Q: What surface of the target, an mRNA interferase, does this nanobody cover?

Target: MAQGEVWWADLPPPAGSGPGFRRPVVVVQGDALNRSRLATAVCVPLTSNLRWADAPGNVLLTSRTTGLPKDSVANTSQIVALDRARLDECVAKPPRAKVDLLLWGVDVVLGR

Starting nanobody: EVQLVESGGGVVQPGGSLRLSCAASGFMSSLNFLYWYRQAAGIERELIASIDSDGDTSYVDSVKGRFTISRDNSENTMYLQMNSLRAEDTGLYYCAAKRFGRSYGRLVTFTYWGQGTLVTVSS

The predicted pose of the binder on its target:
Amino acid sequence: MAQGEVWWADLPPPAGSGPGFRRPVVVVQGDALNRSRLATAVCVPLTSNLRWADAPGNVLLTSRTTGLPKDSVANTSQIVALDRARLDECVAKPPRAKVDLLLWGVDVVLGR
Amino acid sequence: EVQLVESGGGVVQPGGSLRLSCAASGFMSSLNFLYWYRQAAGIERELIASIDSDGDTSYVDSVKGRFTISRDNSENTMYLQMNSLRAEDTGLYYCAAKRFGRSYGRLVTFTYWGQGTLVTVSS
Repeated sequence: MAQGEVWWADLPPPAGSGPGFRRPVVVVQGDALNRSRLATAVCVPLTSNLRWADAPGNVLLTSRTTGLPKDSVANTSQIVALDRARLDECVAKPPRAKVDLLLWGVDVVLGR
Repeated sequence: EVQLVESGGGVVQPGGSLRLSCAASGFMSSLNFLYWYRQAAGIERELIASIDSDGDTSYVDSVKGRFTISRDNSENTMYLQMNSLRAEDTGLYYCAAKRFGRSYGRLVTFTYWGQGTLVTVSS
């Protein structure tokens, strides 16, 4: 697991209602944490609903970039820490320039 | 400040073609994403196509294969080539852009919108 990797993940249900759902995420935490014994990973979820592309901090990533079947928007305001056990399958690692844009988007959300 | 101005809208018969242009004031290469949106009467504005600074494009299913987004950084202009037009393509078409940057030391997103150009597809 490395920063910028796209993974399929089992996310918990919103508000605890019903079963969780499977959604792609991008690992955004630094690789020092990825190499550590930390049991969680900080991730940004991807959505195929492209209407969110213009939200501040959000980044559109094409299917070619992510290795996913559909184009996606990284929904940076929904940044989340997940148990590493919830990360099921690594799909791809986008180019560094795309990862850097996504990290910029996270910084916008954080007001840095 | 970037200003975006659309042109090329008009009336066209079903099956016809139009090419929309979006001229930017300033260096288009500094814009991380360029978009085309459309808004039909009574409906929310919807994203239909996107192109990033690397030239990677994205389209919603309803326009795939019929519309082509492109950019010409030397002319500071983005285009939307619309082919095989249908009545449901009628609406107000906006260009938009997003740039990541800094304002007063803070990391921010700058978003720019044009005022729209009308496309009418009718017999």

A: It covers the target's loops and short strand from Leu50 to Leu60, nearby Asp71, and a helix bearing Lys98, Leu101, Trp104 and Asp107, out to Arg112. All structures and effects on binding here are computed estimates, untested by experiment.

Q: The first round changes the binder's Ser30 to Arg and Leu107 to Gly. What happens?

A: Predicted affinity is about the same, so the starting design remains the running best. Position 30 in CDR1 makes no steady contact either way. In CDR3, glycine gives up leucine's packing against target Trp104 and Asp107, but binder Arg102 gains a salt bridge to that aspartate and a hydrogen bond to the target's backbone, which may compensate.

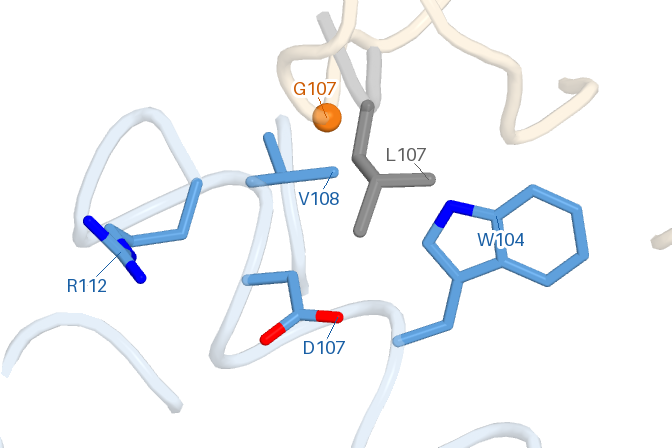
Leu107 to Gly, with the old side chain gray, the new residue orange, and target Trp104, Asp107, Val108 and Arg112 blue. Throughout, dashed lines are the polar contacts of just the one model drawn; only those that persist from model to model count as bonds in the text.

Q: What about Ser58 to Asn with Gly101 to Phe?

A: The pair is expected to reduce affinity sharply. Ser58 in CDR2 rests against target Leu60 and hydrogen-bonds to Asp71, while Gly101 in CDR3 grazes target Trp104. Larger residues may crowd either site, but the variant cannot be placed reliably.

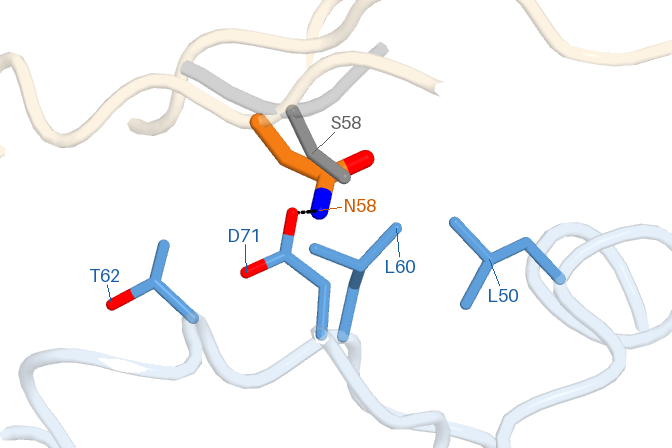
Ser58 to Asn beside target Leu50, Leu60, Thr62 and Asp71.

Q: And Phe100 to Leu with Leu107 to Ile?

A: Binding is far less likely, by the model. The original CDR3 residues together cover Leu101, Trp104, Gly105 and Asp107 on the target helix. Both replacements stay hydrophobic, suggesting that shape matters, though their contacts are uncertain.

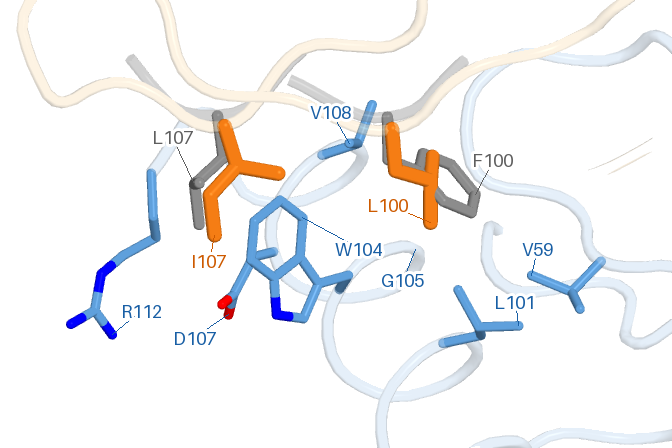
Phe100 to Leu and Leu107 to Ile near target Leu101, Trp104 and Asp107.

Q: How do Asp56 to His and Lys98 to Trp fare?

A: Predicted affinity decreases steeply. Binder Asp56 in CDR2 forms a salt bridge with target Lys98. The binder's own Lys98, in CDR3, hydrogen-bonds to the target backbone at Ala53, Ala55 and Asn58. No dependable arrangement emerges, and losing either charge could be responsible.

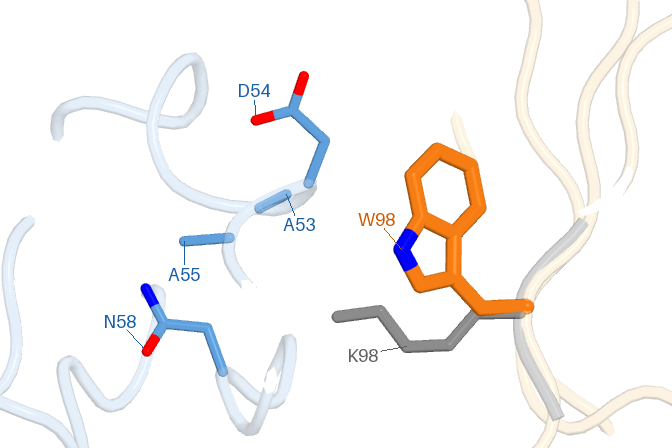
Binder Lys98 to Trp with target Ala53, Asp54, Ala55 and Asn58.

Q: What does Thr111 to Asn do?

A: It is computed to be roughly neutral. This CDR3 threonine has no lasting contact, and asparagine only brushes target Asp54.

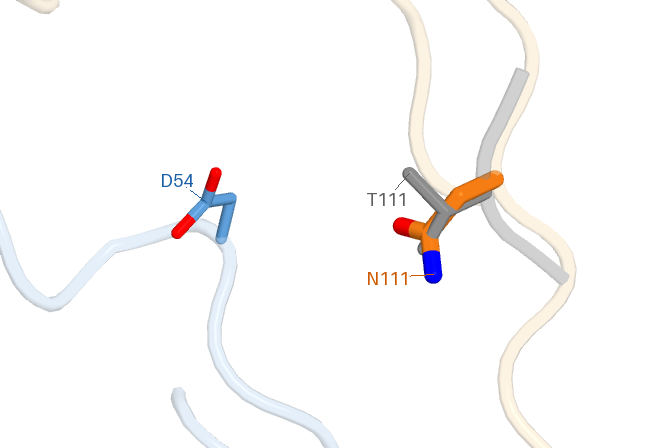
Thr111 to Asn near target Asp54.

Q: And Phe33 to Ile with Gly101 to Tyr?

A: The modelled interface deteriorates badly. Phe33 in CDR1 lies on a hydrophobic patch of target Val59, Leu60 and Leu101. Losing its ring or adding bulk at 101 could be the cause, but the new complex is too uncertain to say.

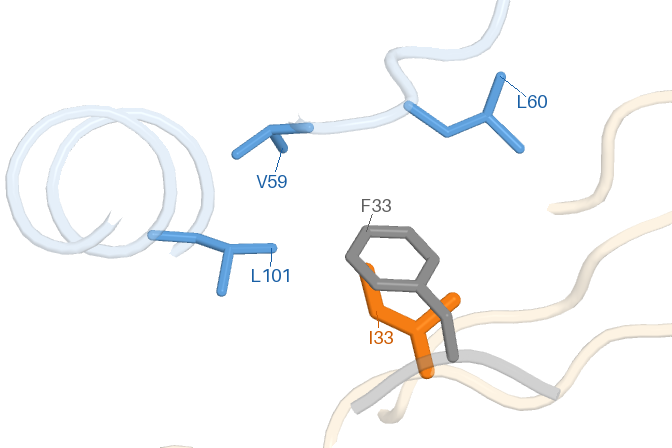
Phe33 to Ile with target Val59, Leu60 and Leu101.

Q: What about Phe33 to Met with Thr109 to Gln?

A: Predicted affinity holds about level. Methionine only skims target Leu60. Glutamine, in CDR3, keeps threonine's hydrogen bond to the backbone of target Gly57 and adds packing against Pro56 and Val108, possibly offsetting the lost ring.

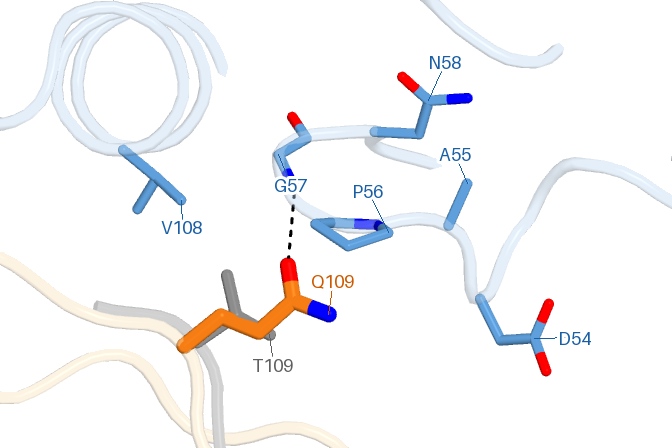
Thr109 to Gln among target Pro56, Gly57 and Val108.

Q: Suppose Phe33 and Phe100 both change to Tyr?

A: That is expected to reduce affinity. Tyr33 hydrogen-bonds to the target backbone at Leu60 but leaves Val59 and Leu101; Tyr100 bonds to it at Asn58 but leaves Gly105. Binder Asp56 also loses its salt bridge. The polar gains apparently fail to repay these losses.

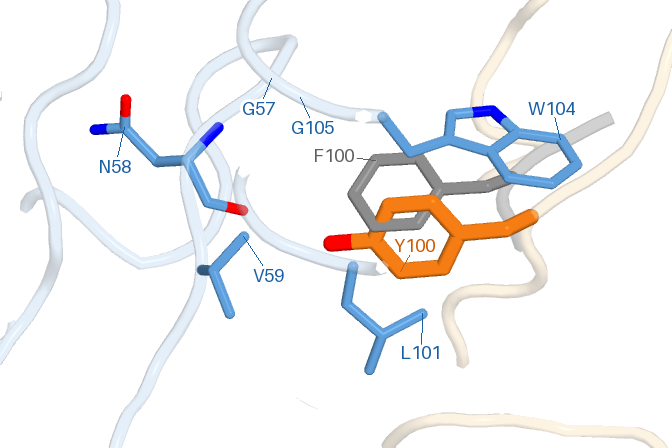
Phe100 to Tyr with target Asn58, Leu101, Trp104 and Gly105.

Q: And Tyr35 to Leu?

A: It is computed to be unfavorable. This CDR1 tyrosine hydrogen-bonds to the backbone of target Ala53, which leucine's side chain cannot do. Binder Phe33, Leu47 and Lys98 also lose packing, so the ring may support its neighbours.

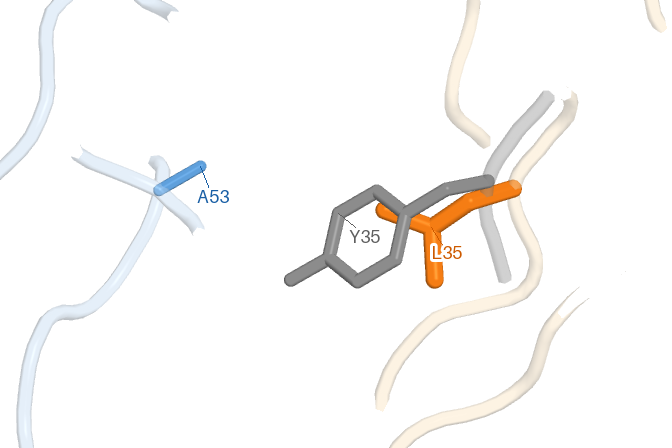
Tyr35 to Leu beside target Ala53.

Q: What comes of Thr109 to Ser with Thr111 to Arg?

A: Predicted affinity increases, and this becomes the running best. Arg111 forms a salt bridge with target Asp54 and hydrogen-bonds to its backbone. Ser109 lies against target Pro56 and bonds to its backbone instead of Gly57's. The charge pair plausibly helps, although neither change is tested alone.

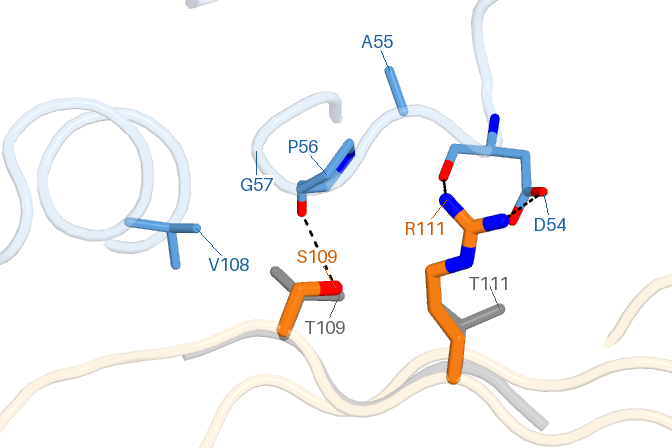
Thr109 to Ser and Thr111 to Arg with target Asp54, Pro56 and Gly57.

Q: On that design, what does Phe33 to Val do?

A: It makes binding much less likely, by the model. No trustworthy placement results, but valine is probably too short to span target Val59, Leu60 and Leu101 as the ring does.

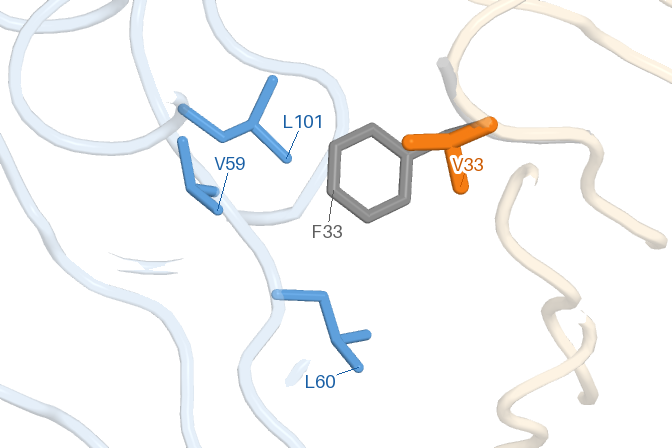
Phe33 to Val with target Val59, Leu60 and Leu101.

Q: And Ser109 to Asp?

A: The modelled interface improves, and Asp109 is carried forward. It stays against target Pro56 and returns the backbone hydrogen bond to Gly57, while binder Arg106 gains packing against target Gly111. Threonine and glutamine make that same bond, so the contacts do not fully explain the gain.

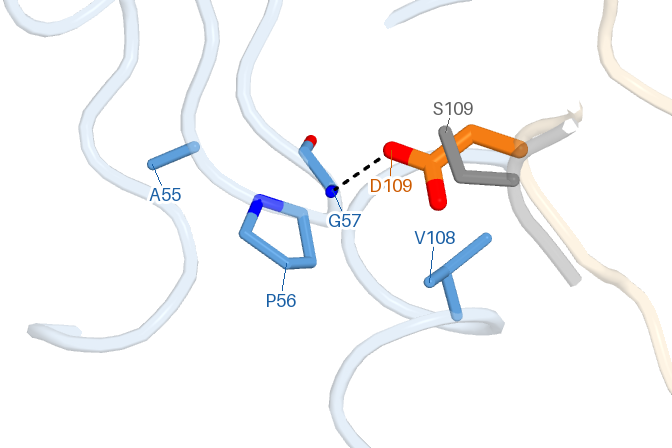
Ser109 to Asp beside target Ala55, Pro56, Gly57 and Val108.

Q: How about Asn32 to Leu with Ser58 to Gly?

A: A large decrease in affinity is predicted. Position 32 in CDR1 loses contact with target Leu101, and glycine gives up serine's packing against target Leu60 and hydrogen bond to Asp71. Either loss could dominate.

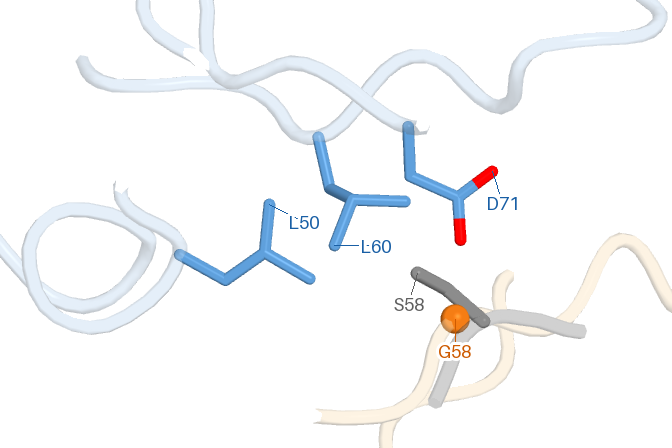
Ser58 to Gly with target Leu50, Leu60 and Asp71.

Q: And Thr57 to Val with Tyr59 to Trp?

A: Expected affinity hardly moves, so the running best stands. Before and after, these CDR2 positions make only glancing contact around target Asp71, which may explain their tolerance.

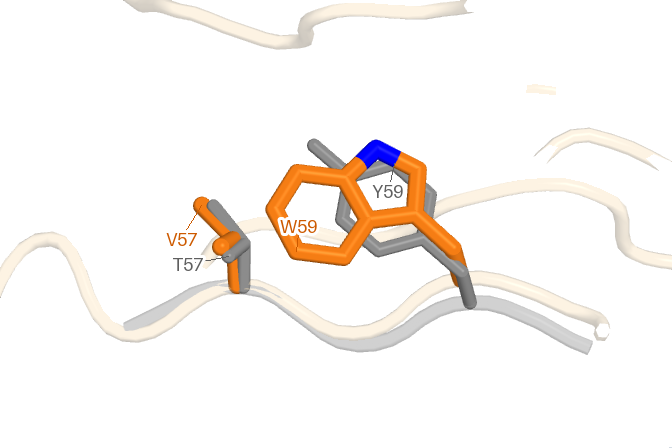
Thr57 to Val and Tyr59 to Trp on the binder.

Q: What about Phe33 to Asn with Tyr59 to Val?

A: Together they are computed to be highly unfavorable. Polar Asn33 has no steady hold on the hydrophobic patch, and some CDR3 contacts disappear too. Position 59 stays peripheral, making 33 the likelier cause.

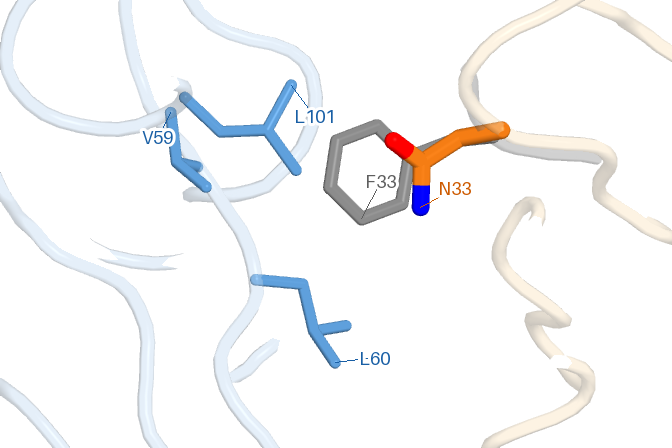
Phe33 to Asn with target Val59, Leu60 and Leu101.

Q: What does Asp56 to Lys do?

A: Predicted affinity decreases greatly. In the running best, this aspartate forms salt bridges with target Arg64 and Lys98. Lysine loses them and merely grazes target Thr62 and Thr65, probably repelled by the positive charges nearby.

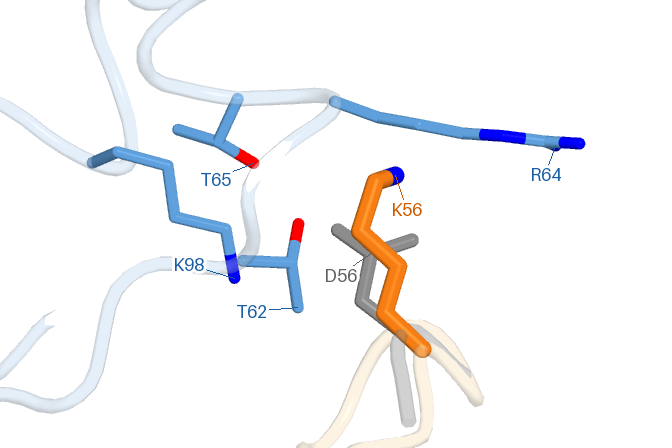
Asp56 to Lys among target Thr62, Arg64, Thr65 and Lys98.

Q: And Ser58 to Arg?

A: The modelled interface deteriorates severely. Arginine replaces serine's hydrogen bond to target Asp71 with a salt bridge and reaches Leu50 and Thr62, so its own contacts do not explain the result. Binder framework Leu47 loses contact with target Leu50, hinting at crowding.

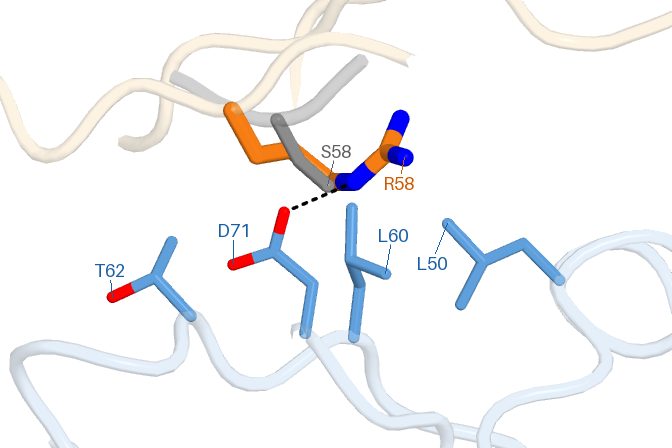
Ser58 to Arg with target Leu50, Leu60, Thr62 and Asp71.

Q: What about Phe100 to Leu alone?

A: It is expected to reduce affinity substantially. Leucine keeps target Leu101 and Trp104 but misses Val59, Gly105 and Val108, which phenylalanine reaches in the running best. The broad ring seems to fill this site more completely.

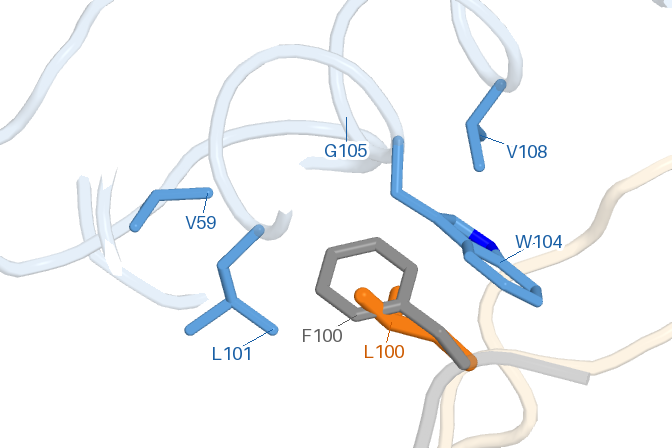
Phe100 to Leu with target Val59, Leu101, Trp104, Gly105 and Val108.

Q: And Gly105 to Gln with Leu107 to Lys?

A: This CDR3 pair is expected to enhance affinity and joins the running best. Lysine keeps leucine's packing against target Trp104 and Asp107, loses Val108, and adds a salt bridge to Asp107. Binder Gly101 and Arg102 also gain contacts with that tryptophan. Position 105 only brushes target Arg112 either way, so lysine is the likelier contributor, though its effect is not isolated.

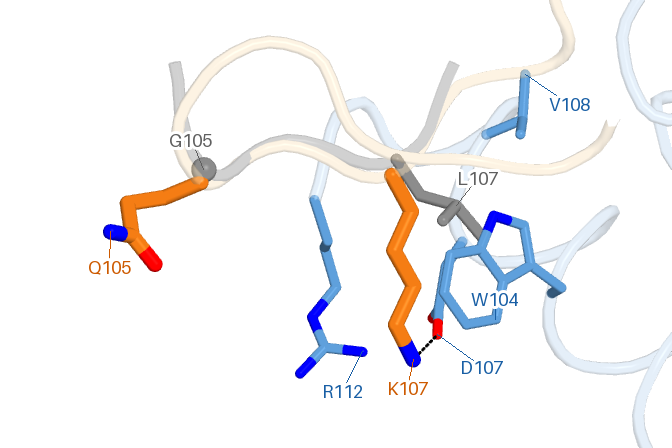
Leu107 to Lys and Gly105 to Gln with target Trp104, Asp107, Val108 and Arg112.

Q: Which design is best overall?

A: The one carrying Gly105 to Gln, Leu107 to Lys, Thr109 to Asp and Thr111 to Arg, all in CDR3. Its predicted affinity is far above the starting design's, and its interface is modelled with confidence.

Final nanobody: EVQLVESGGGVVQPGGSLRLSCAASGFMSSLNFLYWYRQAAGIERELIASIDSDGDTSYVDSVKGRFTISRDNSENTMYLQMNSLRAEDTGLYYCAAKRFGRSYQRKVDFRYWGQGTLVTVSS

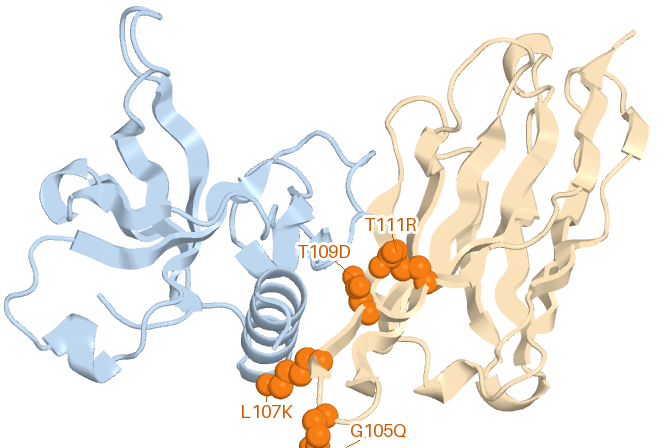
The whole final complex, target pale blue and binder pale orange, with side chains that differ from the start as orange spheres.

Q: What does this target want from a binder?

A: The predictions favor phenylalanine at binder positions 33 and 100, covering the hydrophobic surface of target Val59, Leu60, Leu101 and Trp104. Binder Tyr35, Lys98 and Asp109 hydrogen-bond to the backbone of the target's loop, and small, polar Ser58 suits the site beside target Asp71.

Around that core they favor complementary charges: binder aspartates 52, 54 and 56 facing target Lys98 and Arg64, binder Lys107 facing target Asp107, and binder Arg111 near target Asp54, although that last pair shows only packing in the final model.

They disfavor smaller side chains at 33 or 100, leucine at 35, a positive charge at 56 and bulk at 58. Large aromatics at 101 are also suspect, but appear only alongside other changes.